The target is a FeoA domain protein from Clostridia, a member of a family associated with bacterial ferrous iron uptake. The site spans several strands and their neighboring loops, and the binder is an antibody Fv.

Target sequence: MKNIMKLSEVPVNYTAKIINNHLKGLPKQRLLDLGIIKGSKIYVLRKSAWGDPTAYFVKGTCIALRVEEANNIEVELWD

Starting design: VH: EVQLVESGGGLVQPGGSLRLSCAASGFSISGHMMDWVRQAPGKGLEWVADVAPRTGIEIYNQRFKGRFTLSVDRSKNTLYLQMNSLRAEDTAVYYCARIVNSYDYLEYWGQGTLVTVSS VL: DIQMTQSPSSLSASVGDRVTITCKASQDIFDFLAWYQQKPGKAPKLLIYSADSLETGVPSRFSGSGSGTDFTLTISSLQPEDFATYYCQQYLIEPLTFGQGTKVEIK

Computed backbone of the complex, before any changes:
């Protein structure tokens, strides 16, 4: 029914909604400190020509995540 | 042929407003990240804002504190920059551009339109 | 915000010279680095994207190198049409930021 996928699988120019954050430790805390939680909408801005990292727009700010970080965040396509 | 043509620049008093237009041809403006970049006379380049393709998400240089607003008219394939509360330091050539990103390495700039803010 | 610092601010060179311009980012921008050329009264023109990839139609005497924080633009044999101002620009995350520019002048 709903397609849950990894954040790393979301195409550039698409928005997704965060369902689960499986990151541990400091990487998880970094996102929580930015207010990036379940239900947050995250937009994929651009990807490196070499495939890593990817830039995102979320909660009014731009951040870059490595593939291994984005693999630990479950999302569903929002639009 | 891809073209970007800016218009709407001119002389304006401090505190005034202008709306800049960027008419695109040869591609759909909604399909690409579109940017405004400015250059004060004799100075370097400064990014102003961009609008994301598809979603229309707008990202602004905080330096302009909500004085500048983007909009897109898809039916006219035109990007706008509404500039309010203009100051002398906003005097610059304003460029509309389609800037490099991970899936679109084709880059285009308009010729620029001059905005002069002076008493 | 990611600050981009170019060196030198200006240089004088002769036709045929090898010219090197450097650009330093205030934080890791990976390969999200572009180089532009701008001539007076004209819009900037893209030369290099992804740090080392040559834009279509740009002469092969232009090359880019580097990753992370330190980047270089090289012109192997300067030609008369290469006298211009050159800018580096990071496009990892907004706000997109440019170096202050390097003016290449005829000696």
């Amino acid at each position: 029914m709903k397609n849950i996928m990894k954040l790393s699988e979301v195409p550039v120019n698409y928005t997704a909604k965060i369902i689960n954050n499986h990151l541990k430790g400091l990487p998880k805390q970094r996102l929580l400190d930015l207010g990036i939680i379940k239900g947050s909408k995250i937009y994929v801005l651009r990807k490196s020509a070499w495939g890593d990292p990817t830039a995102y727009f979320v909660k009014g700010t731009c951040i870059a995540l490595r593939v291994e970080e984005a693999n630990n965040i479950e999302v569903e396509l929002w639009d | 042929e891809v073209q970007l043509v800016e218009s709407g620049g001119g002389l304006v008093q401090p505190g005034g407003s202008l709306r800049l237009s960027c008419a695109a041809s040869g591609f759909s403006i909604s399909g690409h990240m579109m940017d405004w970049v400015r250059q004060a006379p004799g100075k370097g380049l400064e990014w102003v804002a961009d609008v994301a393709p598809r979603t229309g998400i707008e990202i602004y240089n905080q330096r302009f504190k909500g004085r500048f607003t983007l909009s897109v008219d898809r039916s006219k394939n035109t990007l706008y920059l509404q500039m309010n509360s203009l100051r002398a330091e906003d005097t610059a050539v304003y460029y509309c551009a389609r800037i490099v990103n991970s899936y679109d390495y084709l880059e285009y700039w308009g010729q620029g339109t001059l905005v002069t803010v002076s008493s | 915000d990611i600050q981009m610092t170019q060196s030198p601010s200006s240089l004088s060179a002769s036709v045929g010279d090898r010219v090197t311009i450097t650009c330093k980012a205030s934080q890791d921008i990976f390969d999200f680095l572009a180089w532009y050329q701008q001539k007076p009264g004209k819009a900037p023109k893209l030369l290099i994207y992804s740090a080392d990839s040559l834009e279509t139609g740009v002469p092969s005497r232009f090359s880019g190198s580097g990753s992370g924080t330190d980047f270089t633009l090289t012109i192997s044999s300067l030609q008369p049409e290469d006298f211009a101002t050159y800018y580096c620009q990071q496009y990892l995350i907004e706000p997109l930021t440019f170096g202050q520019g390097t003016k290449v002048e005829i000696k």

Binder residues carry H: for the heavy chain or L: for the light chain, and unprefixed residues belong to the target. Numbering is sequential along each chain rather than following an antibody scheme.

At the start, CDR-H2 lies against Asn13, Tyr43 and Phe57, and CDR-H3 reaches Lys47. CDR-L1 covers Pro53 and Arg66, while CDR-L3 meets Arg46 and the strand from Cys62 to Ala64. All structures and binding effects here come from computation, not measurement. Each trial modifies the reference, meaning the best design so far.

## Trial 1: H:104

H:Asp104Asn is predicted to benefit binding. Neither side chain makes a steady target contact from this CDR-H3 position, so contacts do not explain the gain. The mutation removes a negative charge while keeping nearly the same shape. It is carried into the new reference.

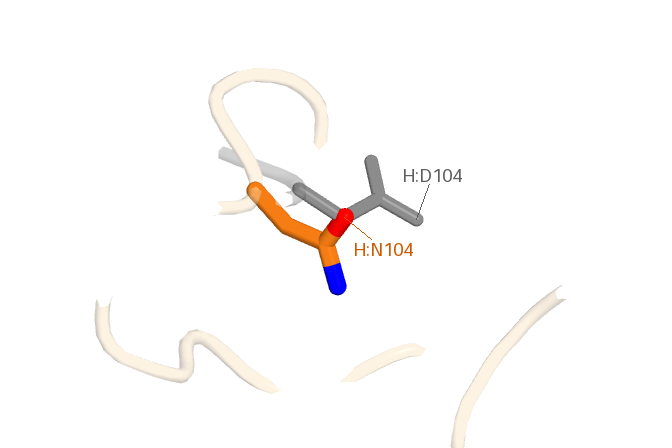
H:Asp104Asn, with the old side chain gray and the new one orange; target residues are blue in close-ups, but none is near enough to appear here. Throughout, dashed lines are the polar contacts of just the one model drawn; the description keeps to bonds found in a majority of the models.

## Trial 2: H:50 and H:59

The computed verdict on H:Asp50Ile with H:Ile59Ala is much worse binding. In the reference CDR-H2, H:Asp50 grazes Arg46 and H:Ile59 rests against Phe57 and Cys62. The variant cannot be placed reliably on the target. Losing either an acid near the arginine or nonpolar bulk beside the phenylalanine could be responsible. Neither mutation is kept.

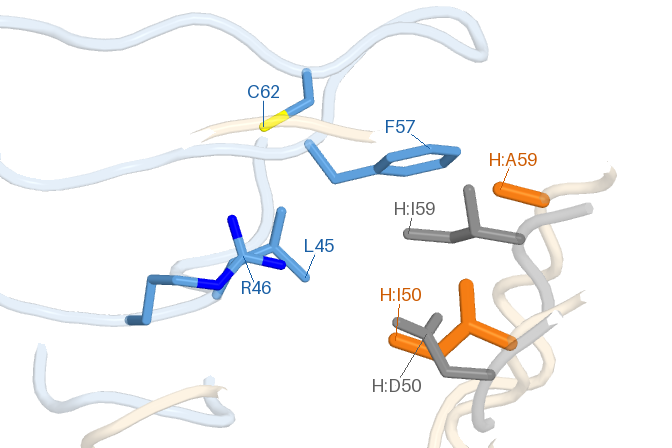
H:Asp50Ile and H:Ile59Ala with Leu45, Arg46, Phe57 and Cys62.

## Trial 3: L:91

Should the binder carry L:Tyr91Leu, its affinity is expected to hold steady. This CDR-L3 tyrosine only brushes Arg46, whereas the leucine hydrogen-bonds to it through its backbone. Around Asn13, H:Ser30 and H:Arg54 gain contacts and H:Pro53 loses one. The aromatic ring appears dispensable, but the reference stays unchanged.

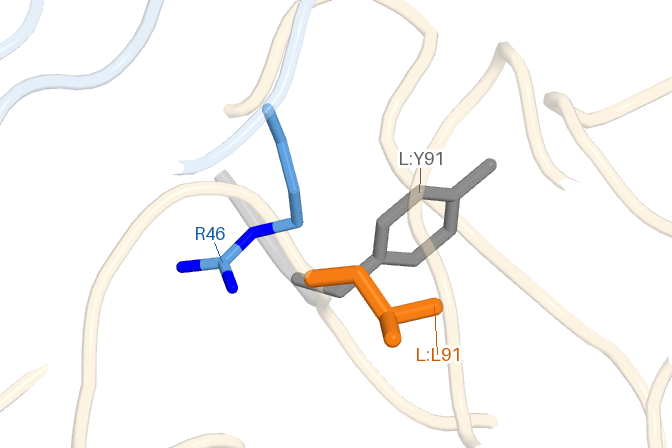
L:Tyr91Leu beside Arg46.

## Trial 4: CDR-H2 and CDR-H3

Once H:Pro53Tyr, H:Ile57Tyr, H:Ser102Gln and H:Tyr103Met are made, the binder is predicted to grip far more loosely than the reference. H:Tyr53 loses the proline's contact with Asn13, while H:Tyr57 keeps Tyr43 and Phe57 and adds Thr15. H:Gln102 trades faint contacts with Arg46 and Lys47 for packing against Val12, and H:Met103 just reaches Ala49.

Two bulky rings may fit CDR-H2 poorly, although no single mutation can be blamed. All are dropped.

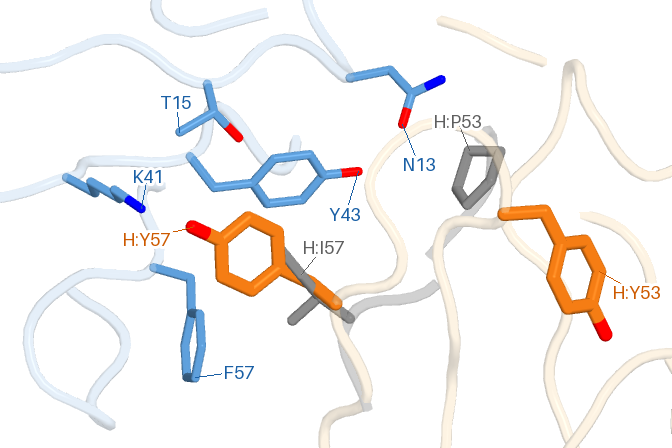
H:Pro53Tyr and H:Ile57Tyr with Asn13, Thr15, Tyr43 and Phe57.

## Trial 5: CDR-H2, CDR-H3 and CDR-L3

The variant with H:Pro53Arg, H:Arg54Lys, H:Tyr103Leu and L:Ile93Met is modelled as a much weaker binder. H:Arg53 still meets Asn13, L:Met93 still meets Cys62 and Ile63, and H:Leu103 gains Ala49.

The clear loss is at H:Arg54, which hydrogen-bonds to the Asn13 backbone, lies against Tyr14 and forms a salt bridge with Asp79. Lysine keeps the charge but none of these contacts, suggesting that arginine's flat group of hydrogen-bond donors matters. That mutation is not tested alone, and the reference stands.

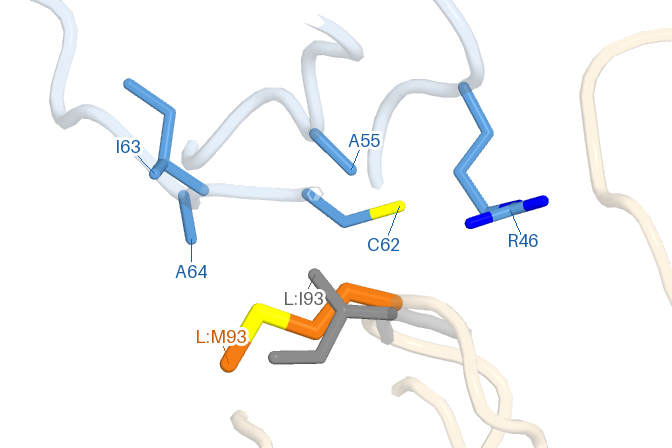
L:Ile93Met with Arg46, Cys62, Ile63 and Ala64.

## Trial 6: H:59 and H:102

The predicted effect of H:Ile59Tyr with H:Ser102Thr is strongly unfavorable for binding. In the reference, H:Ile59 sits against Phe57 and Cys62, and H:Ser102 lightly touches Arg46 and Lys47. Both replacements add bulk, so crowding is plausible, but the variant has no dependable modelled placement to confirm it. The pair is discarded.

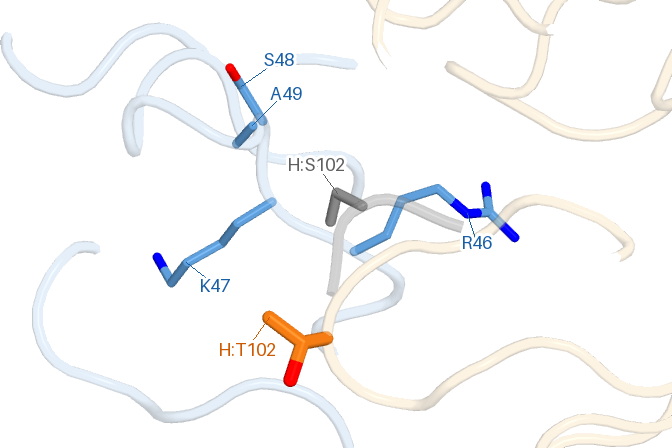
H:Ser102Thr laid onto the earlier design's pose, with Arg46, Lys47, Ser48 and Ala49.

## Trial 7: L:91

L:Tyr91Asp is predicted to be very harmful to binding. The tyrosine sits at the edge of Arg46, and with aspartate the binder's position becomes uncertain. An acid near an arginine might look attractive, but a partly buried charge is costly unless well paired. Since leucine is tolerated, this position probably needs nonpolar bulk. The mutation is not kept.

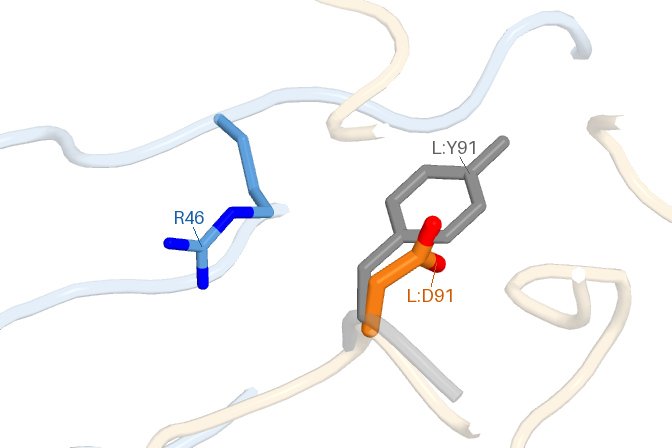
L:Tyr91Asp beside Arg46.

## Trial 8: H:55, H:101, L:30 and L:91

For H:Thr55Gly, H:Asn101Gln, L:Phe30Tyr and L:Tyr91Leu together, the computed verdict is improved binding. H:Gly55 gives up light contacts with Asn13, Thr15 and Tyr43. The longer H:Gln101 hydrogen-bonds to Asn13, where asparagine had no steady contact. In CDR-L1, L:Tyr30 preserves the ring's packing against Pro53 and Arg66, while L:Leu91 remains marginal to Arg46.

Elsewhere, H:Asn104 gains a hydrogen bond to the Lys47 backbone and H:Arg54 leaves Tyr14. The new hydrogen bonds may help, but the gain belongs to the set. All four mutations enter the reference.

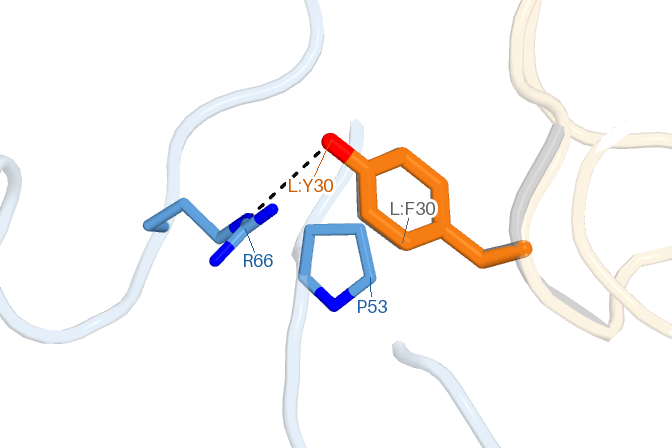
L:Phe30Tyr with the target's Pro53 and Arg66.

## Trial 9: H:102

With H:Ser102His, affinity is expected to stay about level. Serine skims Ala49, and histidine skims both Lys47 and Ala49. This part of CDR-H3 seems to have room for a ring without gaining from it. The reference keeps serine.

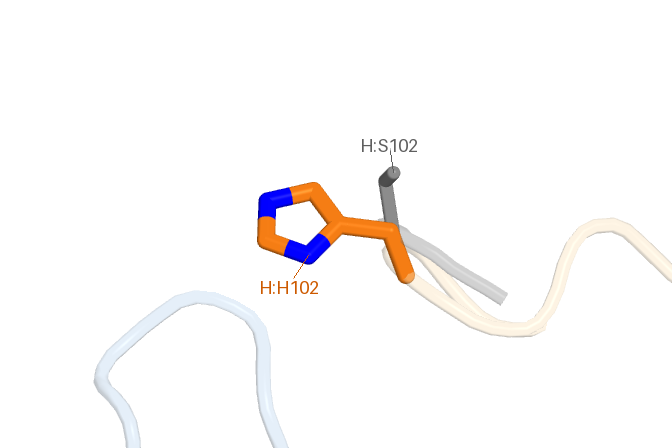
H:Ser102His, with no target residue close enough to be drawn.

## Trial 10: H:101 and H:103

Once H:Gln101Asn and H:Tyr103Arg are made, the modelled grip is about as tight as the reference's. H:Asn101 replaces the hydrogen bond to Asn13 with glancing contacts at Val12, Asn13, Leu45 and Lys47. H:Arg103 loses the tyrosine's packing against Ala49. Unless the mutations offset each other, neither interaction is essential, which cautions against crediting trial 8 to glutamine alone. Neither is carried forward.

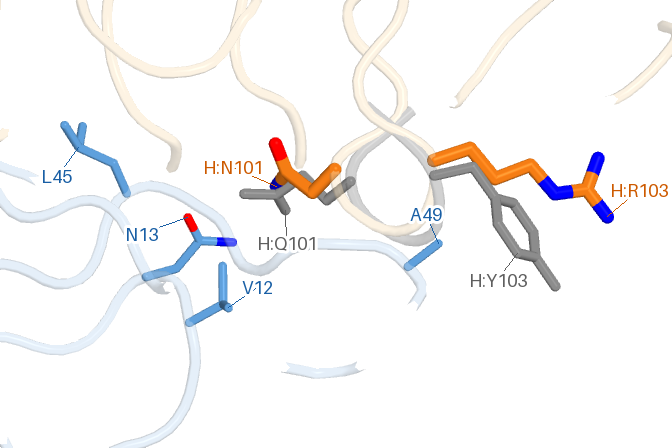
H:Gln101Asn and H:Tyr103Arg with Val12, Asn13, Leu45 and Ala49.

## Trial 11: CDR-H1, CDR-H3 and CDR-L3

Combining H:Ser30Asn, H:Tyr103Gln, L:Ile93Leu and L:Glu94Gly gives a weaker predicted binder. H:Asn30 comes just within reach of Asn13, where several contacts rearrange. H:Gln103 loses Ala49, and L:Leu93 retains Cys62 and Ile63.

L:Gly94 gives up glutamate's salt bridge to Arg46 and most of its contact with Cys62. This is the likeliest cause, given that losing Ala49 is tolerated in trial 10, but it is not isolated. The reference is unchanged.

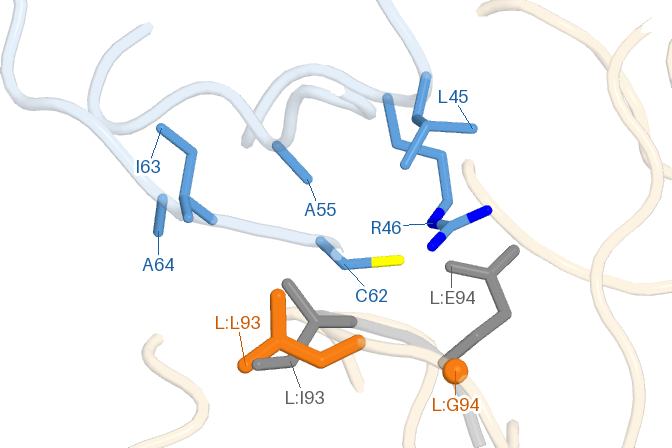
L:Ile93Leu and L:Glu94Gly with Arg46, Cys62, Ile63 and Ala64.

## Trial 12: CDR-H3 and L:94

The computed effect of H:Ile99Trp, H:Ser102His, H:Tyr103Arg and L:Glu94Leu is unfavorable for binding. H:Trp99 makes fuller contact with Arg46 than isoleucine does, H:His102 still grazes Ala49, and H:Arg103 loses it. L:Leu94 lies against Phe57 and Cys62 but cannot form the Arg46 salt bridge. Nearby, L:Ile93 loses Cys62 and Ile63, and the backbone hydrogen bond to Arg46 shifts from L:Leu92 to L:Leu91.

The H:102 and H:103 mutations are tolerated in earlier trials, so suspicion falls on the missing acid or the bulky tryptophan. The set is dropped.

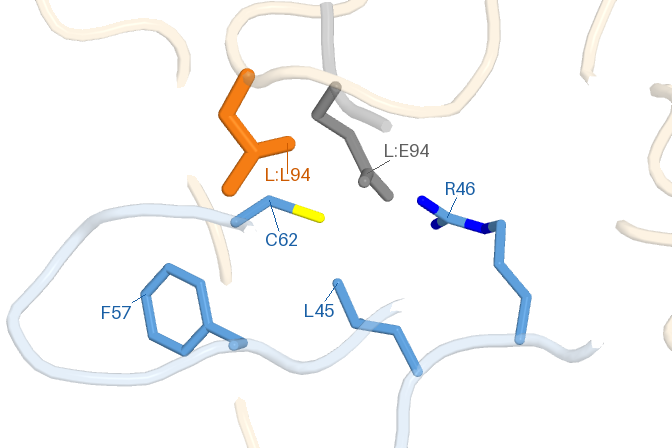
L:Glu94Leu with Leu45, Arg46, Phe57 and Cys62.

## Trial 13: H:99 and L:93

H:Ile99Leu with L:Ile93Leu is predicted to be beneficial for binding. H:Leu99, like isoleucine, only brushes Arg46. L:Leu93 keeps Cys62 and Ile63 and adds Ala64. Moving the side-chain branch outward may suit this strand better, although the two mutations are not separated. Both join the reference.

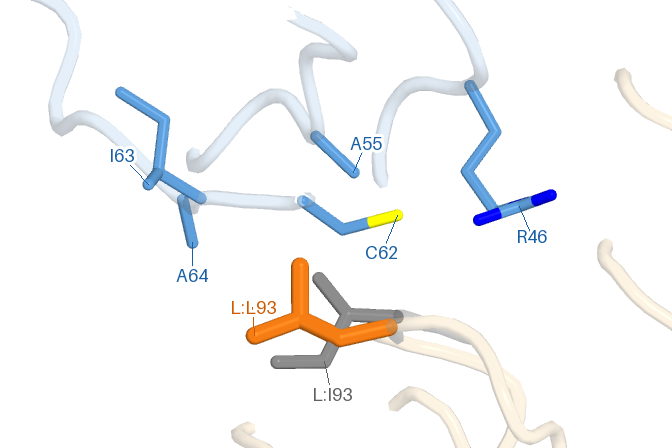
L:Ile93Leu with Arg46, Ala55, Cys62, Ile63 and Ala64.

## Trial 14: H:59

The computed verdict on H:Ile59Thr is sharply worsened binding. Isoleucine nestles against Leu45, Phe57 and Cys62, whereas threonine retains only a faint contact with Phe57. Threonine is similarly branched but smaller and polar, so it probably covers this hydrophobic patch poorly. Isoleucine stays.

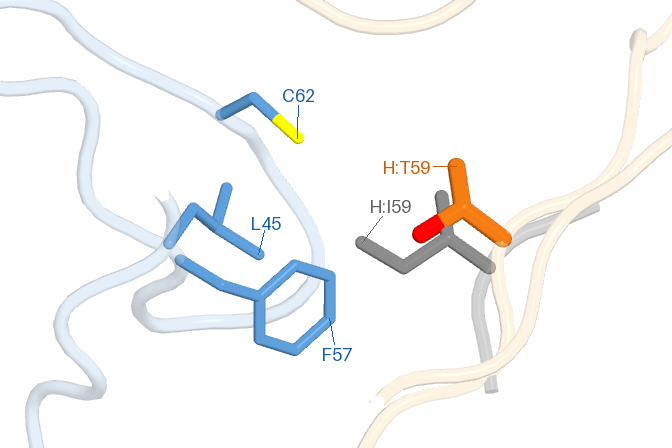
H:Ile59Thr with Leu45, Phe57 and Cys62.

## Trial 15: H:59

Should the binder carry H:Ile59Tyr, its affinity is expected to fall. Tyrosine keeps Phe57 and Cys62 but loses Leu45. Meanwhile, L:Phe32 loses its packing against Arg46, and L:Leu91 gains a backbone hydrogen bond to that arginine. Together with the threonine result, this suggests that the patch selects for shape as well as nonpolar surface. The mutation is not kept.

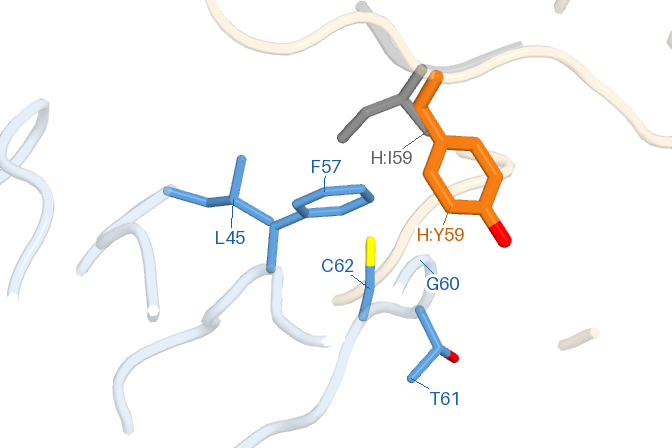
H:Ile59Tyr with Leu45, Phe57, Gly60, Thr61 and Cys62.

## The resulting design

The best design is the reference from trial 13: VH: EVQLVESGGGLVQPGGSLRLSCAASGFSISGHMMDWVRQAPGKGLEWVADVAPRGGIEIYNQRFKGRFTLSVDRSKNTLYLQMNSLRAEDTAVYYCARLVQSYNYLEYWGQGTLVTVSS VL: DIQMTQSPSSLSASVGDRVTITCKASQDIYDFLAWYQQKPGKAPKLLIYSADSLETGVPSRFSGSGSGTDFTLTISSLQPEDFATYYCQQLLLEPLTFGQGTKVEIK

It carries H:Thr55Gly, H:Ile99Leu, H:Asn101Gln, H:Asp104Asn, L:Phe30Tyr, L:Tyr91Leu and L:Ile93Leu. It is predicted to bind far better than the start, and its interface is modelled with confidence.

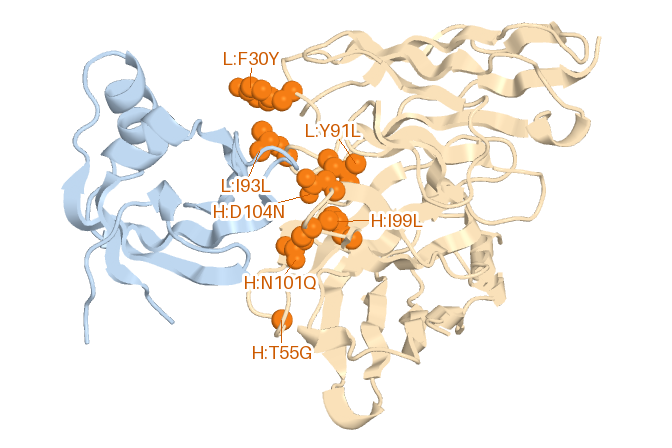
The final complex, with the target pale blue, the binder pale orange and side chains that differ from the start as orange spheres.

## What the target wants

The predictions favor branched, nonpolar side chains over the target's strands. The clearest case is H:Ile59 against Leu45, Phe57 and Cys62. It is accompanied by H:Ile57 on Tyr43 and Phe57, and by L:Leu93 along Cys62 to Ala64. Aromatic rings at L:30 and L:32 cover the target's Pro53, though their removal is untested.

Among polar residues, the predictions favor asparagine over aspartate at H:104, near the Lys47 backbone. Combined mutations also support keeping L:Glu94 paired with Arg46 and H:Arg54 at the Asn13 backbone. Positions H:101 to H:103 appear more permissive.

The changes to avoid are a small polar residue or a tyrosine at H:59, and aspartate in place of nonpolar bulk at L:91. With less certainty, the predictions also argue against removing the acid at L:94 or adding bulk at H:53 and H:57.